Side-chain changes in a minibinder against a DUF3124 domain-containing protein

An isoleucine on one strand of the target, a DUF3124 domain-containing protein from Betaproteobacteria, offers a hydrophobic surface amid charged and polar neighbours. The starting design, a 72-residue minibinder, meets this site with two helices. All structures and binding outcomes described here are predicted by computation, and none comes from an experiment.

Target sequence: MASDTHPVTHMARMLRRIASLALCMGTWVAMAQEMPQRFAGQSLYLPIYSHLYHGDVNPRTGKPSETLVSTHVSIRNTDPAAGLKIVSARYYNTDGKLLREFLPKPQAIPPLGTYELYVPRSDSSGGSGANFIIDWIADKPINPPLVEALHADIREARTLLFVTTARPIQTR

Starting binder sequence: SEEAEELAQQESQTRHRLRILERYLRKLRRMLRQAEGDGDEEDAAETRADIREAQAMYNSAARTLEEILAAQ

That isoleucine is target I137. Every change is made in the binder, and each mutant is built on the running best and compared with it.

(1) The first mutant changes L to F at position 21, in helix 1, and E to D at position 53, in helix 2. Binder L21 rests against target I137, while E53 forms a salt bridge with target K85. The mutant comes out far behind the starting design in the prediction. F21 still meets I137, but D53 holds no steady contact, and binder Q13 loses target F39. The shorter acid may fall short of K85, or the ring may shift the helix.

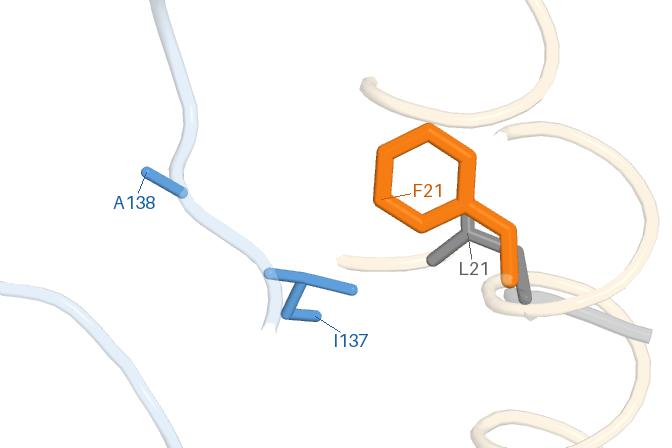
L to F at position 21, with the old side chain in gray, the new one in orange and target I137 and A138 in blue. Dashes in these pictures mark polar contacts in a single prediction; the discussion ignores those that don't recur across predictions.

(2) H to L at position 16 replaces a helix 1 residue that lies against target Q42 and S43 and hydrogen bonds to S43. The prediction puts this mutant about level, and the starting design stays. L16 only grazes the target, which suggests that the histidine's contacts bring little net benefit.

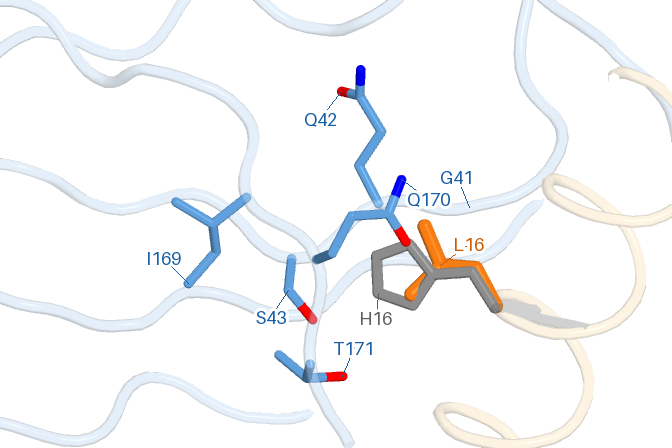
H to L at position 16, beside target G41 to S43 and I169 to T171.

(3) Helix 1 takes S to Y at position 12 and Y to F at position 24. Binder S12 brushes target Q170, and Y24 covers target V87, P106 and I137. The pair comes out behind in the prediction. Y12 leans on Q170 and F24 keeps the ring's contacts, adding target K85, but hydrogen bonds from binder R19 and R23 to target Q170 and T171 disappear. Either the added bulk or the missing hydroxyl at position 24 could be responsible.

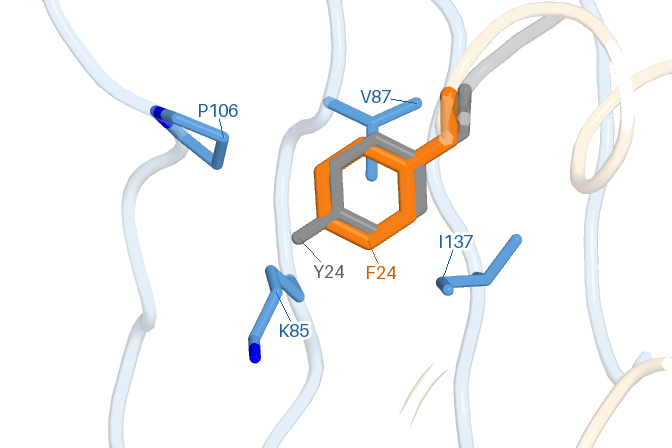
Y to F at position 24, with target K85, V87, P106 and I137.

(4) I to K at position 20 accompanies Y to D at position 24. Binder I20 sits against target G41, Q42, D135 and I137, one helical turn from where Y24 covers its hydrophobic patch. In the prediction, the mutant falls far behind. It has no reliable placement on the target, plausibly because burying charges against a nonpolar surface is costly.

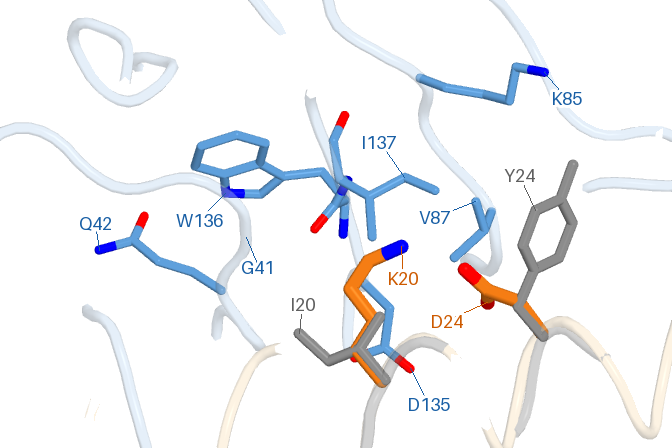
I to K at position 20 and Y to D at position 24, laid onto the earlier pose near target Q42, V87, D135 and I137.

(5) Y to I at position 24, alone, exchanges the ring over target V87, P106 and I137 for a branched aliphatic group. This mutant comes out far behind in the prediction, with no dependable bound arrangement. Hydrophobicity alone seems insufficient here, and the patch probably needs the reach and flat face of a ring.

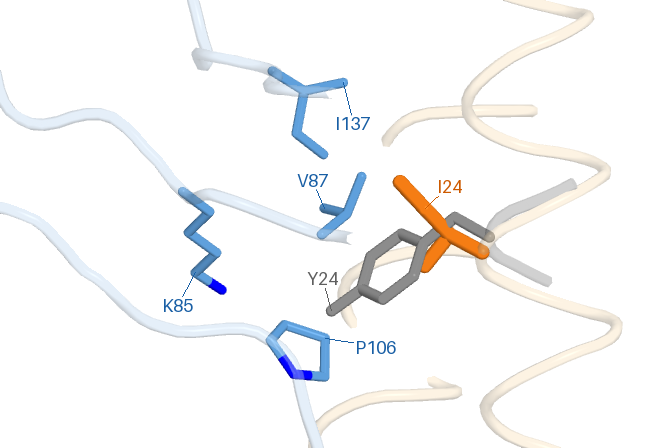
Y to I at position 24, with target K85, V87, P106 and I137.

(6) This mutant combines R to H at position 19, K to T at position 27 and M to L at position 57. Binder R19 contacts target Q170 and R172, and M57 touches target I137. Binder K27 pairs with target E101 and hydrogen bonds to the V87 and L103 backbone. The predicted standing hardly moves, and nothing is kept. H19 skims target T171, T27 meets P106 and L57 meets D139. New hydrogen bonds from binder S12 and H16 may offset those lost.

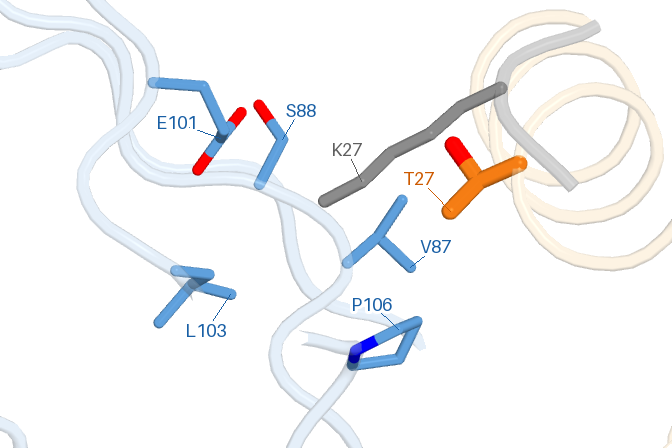
K to T at position 27, near target V87, E101, L103 and P106.

(7) R to N at position 19 comes with D to Y at position 50, in helix 2. The arginine hydrogen bonds to target Q170 and lies along R172, while the aspartate scarcely reaches target P106. The mutant comes out roughly even in the prediction and is set aside. N19 retains R172 and Y50 settles against P106, so these exchanges may be minor or may cancel.

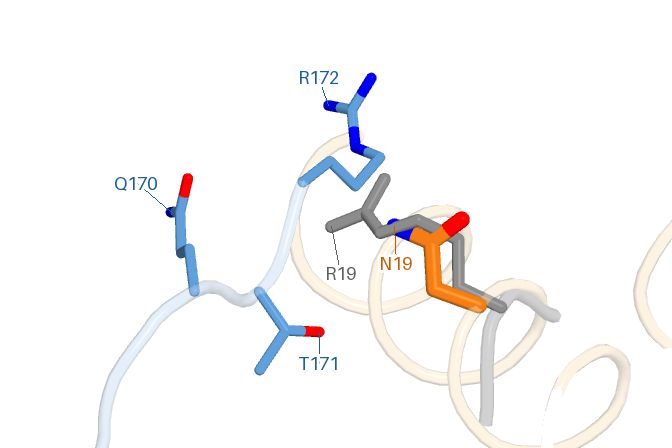
R to N at position 19, beside target Q170, T171 and R172.

(8) The changes are R to K at position 19, D to E at position 43 and E to Q at position 46. Binder R19 contacts target Q170 and R172, and both helix 2 acids form salt bridges with target K105. The mutant comes out ahead in the prediction and becomes the running best. K19 hydrogen bonds to the R172 backbone, E43 keeps the bridge, and Q46 has no steady partner. Binder S12 and H16 gain hydrogen bonds, though they also do so in mutant 6. One longer acid may suffice for K105, but no single change can take the credit.

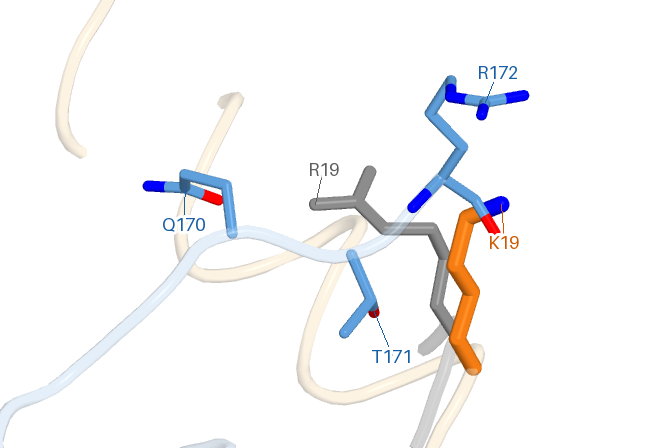
R to K at position 19, beside target Q170, T171 and R172.

(9) I to K at position 20 is paired with R to H at position 23. Binder I20 now touches target Q42, V87, D135 and I137, and R23 forms a salt bridge with D135. The prediction leaves this mutant far behind, without a trustworthy position on the target. A charge in the hydrophobic contact and removal of the bridging arginine are both plausible causes.

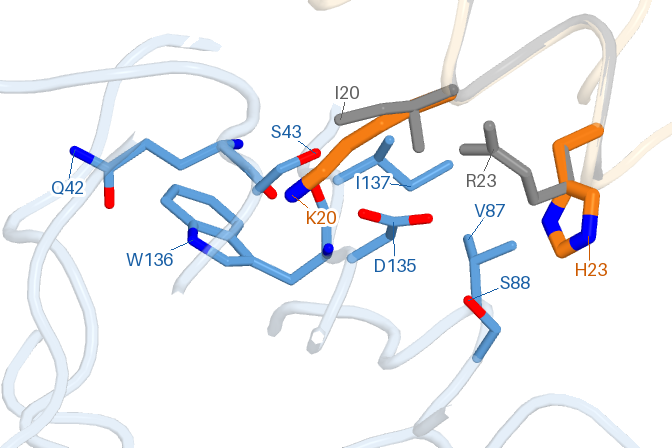
I to K at position 20 and R to H at position 23, laid onto the earlier pose near target Q42, V87, D135 and I137.

(10) R to Y at position 17 joins L to I at position 21. Binder R17 hydrogen bonds to the backbone of target A40 and A138, while L21 now only brushes target I137. Neither ahead nor behind in the prediction, the mutant is not kept. Y17 lies against target A40, G41 and I137 and retains the A138 bond, and I21 remains marginal. Hydrogen bonds lost from binder Q9, S12 and H16 may cancel the added packing.

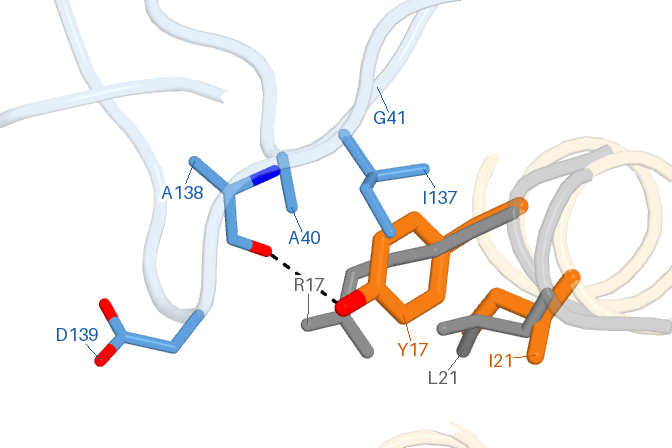
R to Y at position 17 and L to I at position 21, with target A40, G41, I137 and A138.

(11) This mutant carries Q to D at position 9, I to V at position 20 and E to R at position 53. Binder Q9 hydrogen bonds to target Q37, I20 spans target Q42, V87, D135 and I137, and E53 lies near target D139. It comes out far behind in the prediction. D9 loses its partner, V20 no longer reaches Q42, and R53 approaches the like charge of target K85. Any of these could contribute.

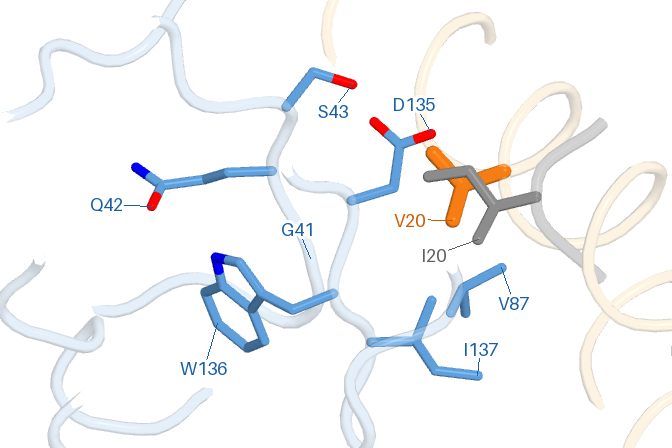
I to V at position 20, among target Q42, V87, D135 and I137.

(12) R to L at position 17 replaces the arginine that touches target A40 and bonds to the A40 and A138 backbone. The prediction places this mutant ahead, making it the running best. L17 rests on A40 without those bonds, and binder L21 regains target I137 as I20 loses V87 and I137. A compact nonpolar group may cost less to bury here than arginine and fit more easily than the tyrosine of mutant 10.

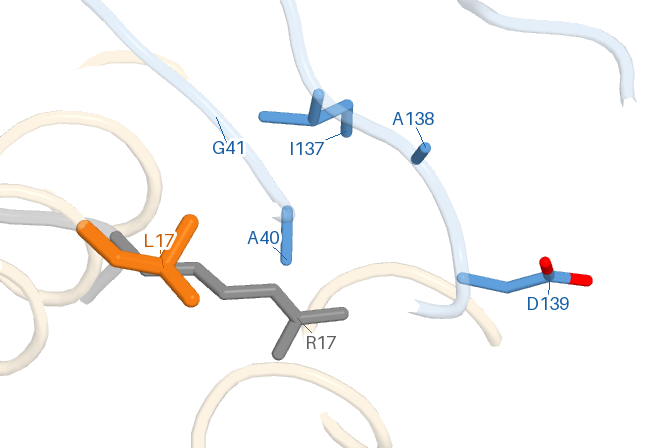
R to L at position 17, with target A40, G41, I137 and A138.

(13) E to H at position 2 alters a residue at the start of helix 1 with no steady target contact. The prediction is essentially unchanged, as is the running best. H2 also finds no partner, as expected outside the interface.

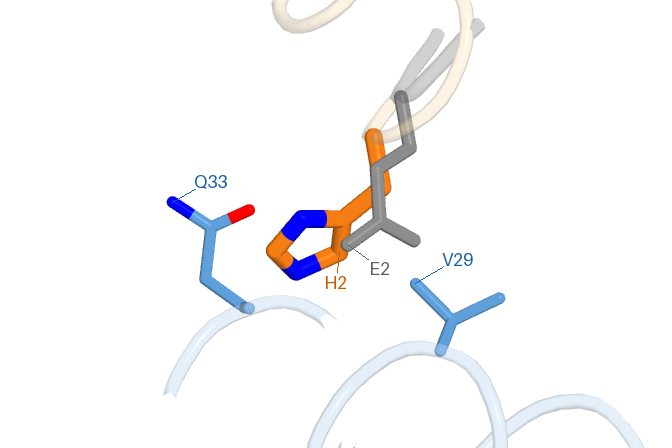
E to H at position 2, with target V29 and Q33.

(14) H to E at position 16 is combined with K to R at position 19. Binder H16 touches target Q42, S43, Q170 and T171, and K19 bonds to the target R172 backbone. The pair comes out ahead in the prediction and is carried forward. E16 leaves Q42 and S43 but keeps Q170 and hydrogen bonds to the side chain and backbone of T171, while R19 simply lies against R172. A carboxylate may accept the T171 bonds better than histidine, although neither change is tested alone.

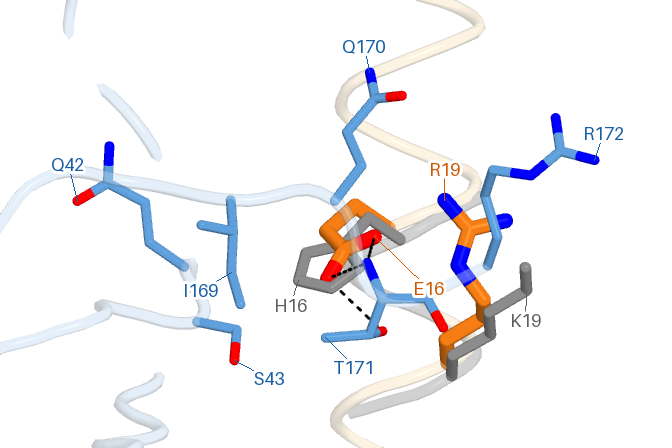
H to E at position 16 and K to R at position 19, near target Q42, S43 and Q170 to R172.

(15) Q to L at position 9 affects a side chain that by now only skims target Q37. The mutant draws about level in the prediction and is not adopted. L9 is similarly peripheral, which probably explains the indifference.

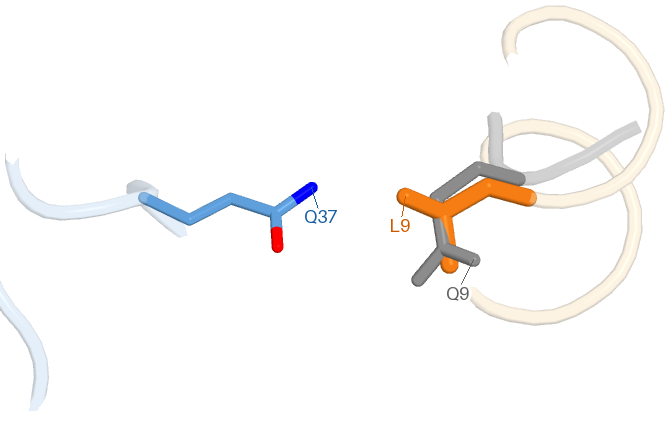
Q to L at position 9, beside target Q37.

(16) The changes are Q to E at position 13, E to D at position 16 and Y to Q at position 24. On the target, the first site touches F39, the second Q170 and T171, and the third V87, P106 and I137. This combination comes out far behind in the prediction and cannot be placed reliably. Loss of the ring is a likely cause, given mutant 5, though the two acids may add to it.

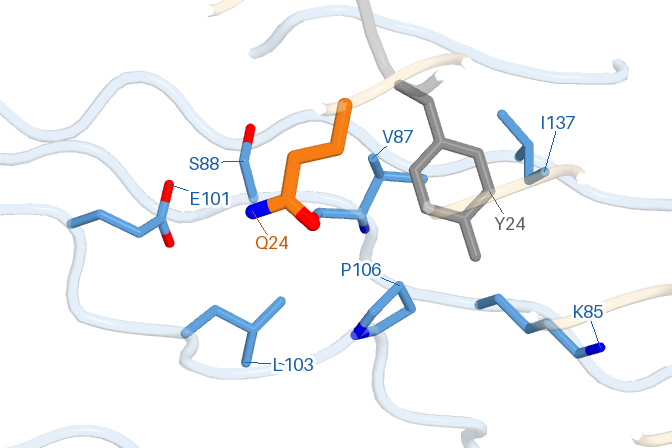
Y to Q at position 24, with target K85, V87, P106 and I137.

(17) R to Q at position 19, I to S at position 20 and K to I at position 27 are made together. Binder R19 lies on target R172, I20 on Q42 and D135, and K27 engages target E101 and nearby backbone. The prediction puts the mutant far behind, with no convincing bound structure. Since positions 19 and 27 tolerate other replacements in mutant 6, suspicion falls mainly on the small, polar serine.

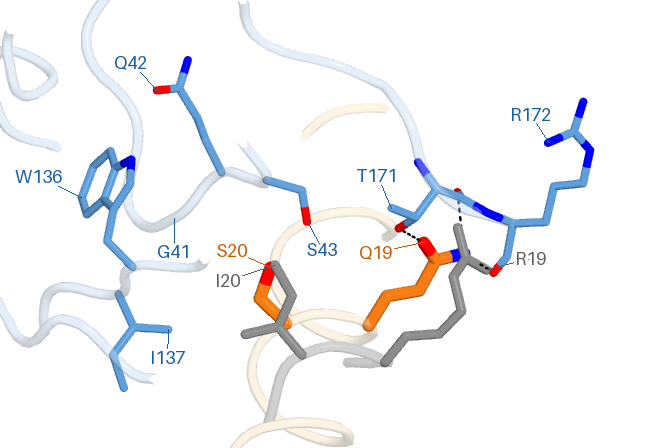
I to S at position 20 and R to Q at position 19, near target Q42, I137, T171 and R172.

(18) S to A at position 12 accompanies K to R at position 27. Binder S12 hydrogen bonds to target Q170, while K27 pairs with target E101 and bonds to the V87 and L103 backbone. The mutant comes out about even in the prediction, so the running best stands. A12 loses its bond, whereas R27 keeps the lysine's partners and adds the target P104 backbone, perhaps an even trade.

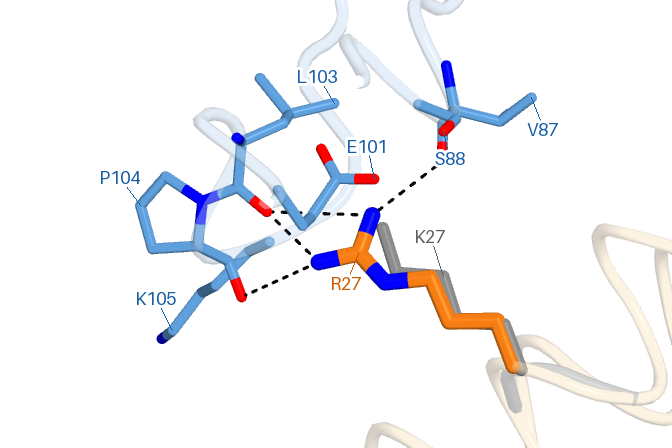
K to R at position 27, among target V87, E101, L103 and P104.

The overall best is mutant 14, which comes out far ahead of the start and has a confidently predicted interface. It carries H to E at position 16, R to L at position 17, D to E at position 43 and E to Q at position 46, with position 19 back at its original arginine.

Final binder sequence: SEEAEELAQQESQTRELLRILERYLRKLRRMLRQAEGDGDEEEAAQTRADIREAQAMYNSAARTLEEILAAQ

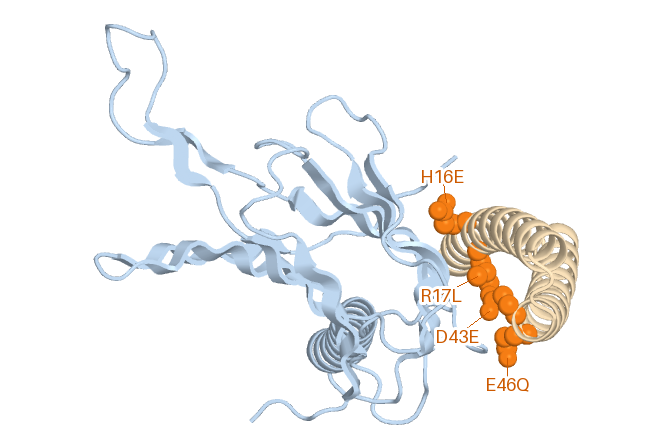
The final complex, with the target in pale blue, the binder in pale orange and side chains that differ from the start as orange spheres.

The predictions favor a binder whose first helix presents a hydrophobic centre: an aromatic ring at position 24, tyrosine in the best design, over target V87, P106 and I137, with isoleucine at 20 and leucine at 21. Leucine at 17, against target A40, is the only improvement isolated by a single change. Around this centre, the favored design places E16 at target T171, R23 at target D135 and a lysine at 27 near target E101, where arginine also appears acceptable. Its second helix offers E43 to target K105 and E53 to target K85. Support for these polar choices comes only from combined changes and modelled contacts, and binder positions 2, 9 and 19 appear fairly permissive. The predictions most clearly disfavor removing the ring at position 24. They also argue against charged or smaller side chains at 20 and against shortening or reversing the acid at 53, although those changes always occur alongside others.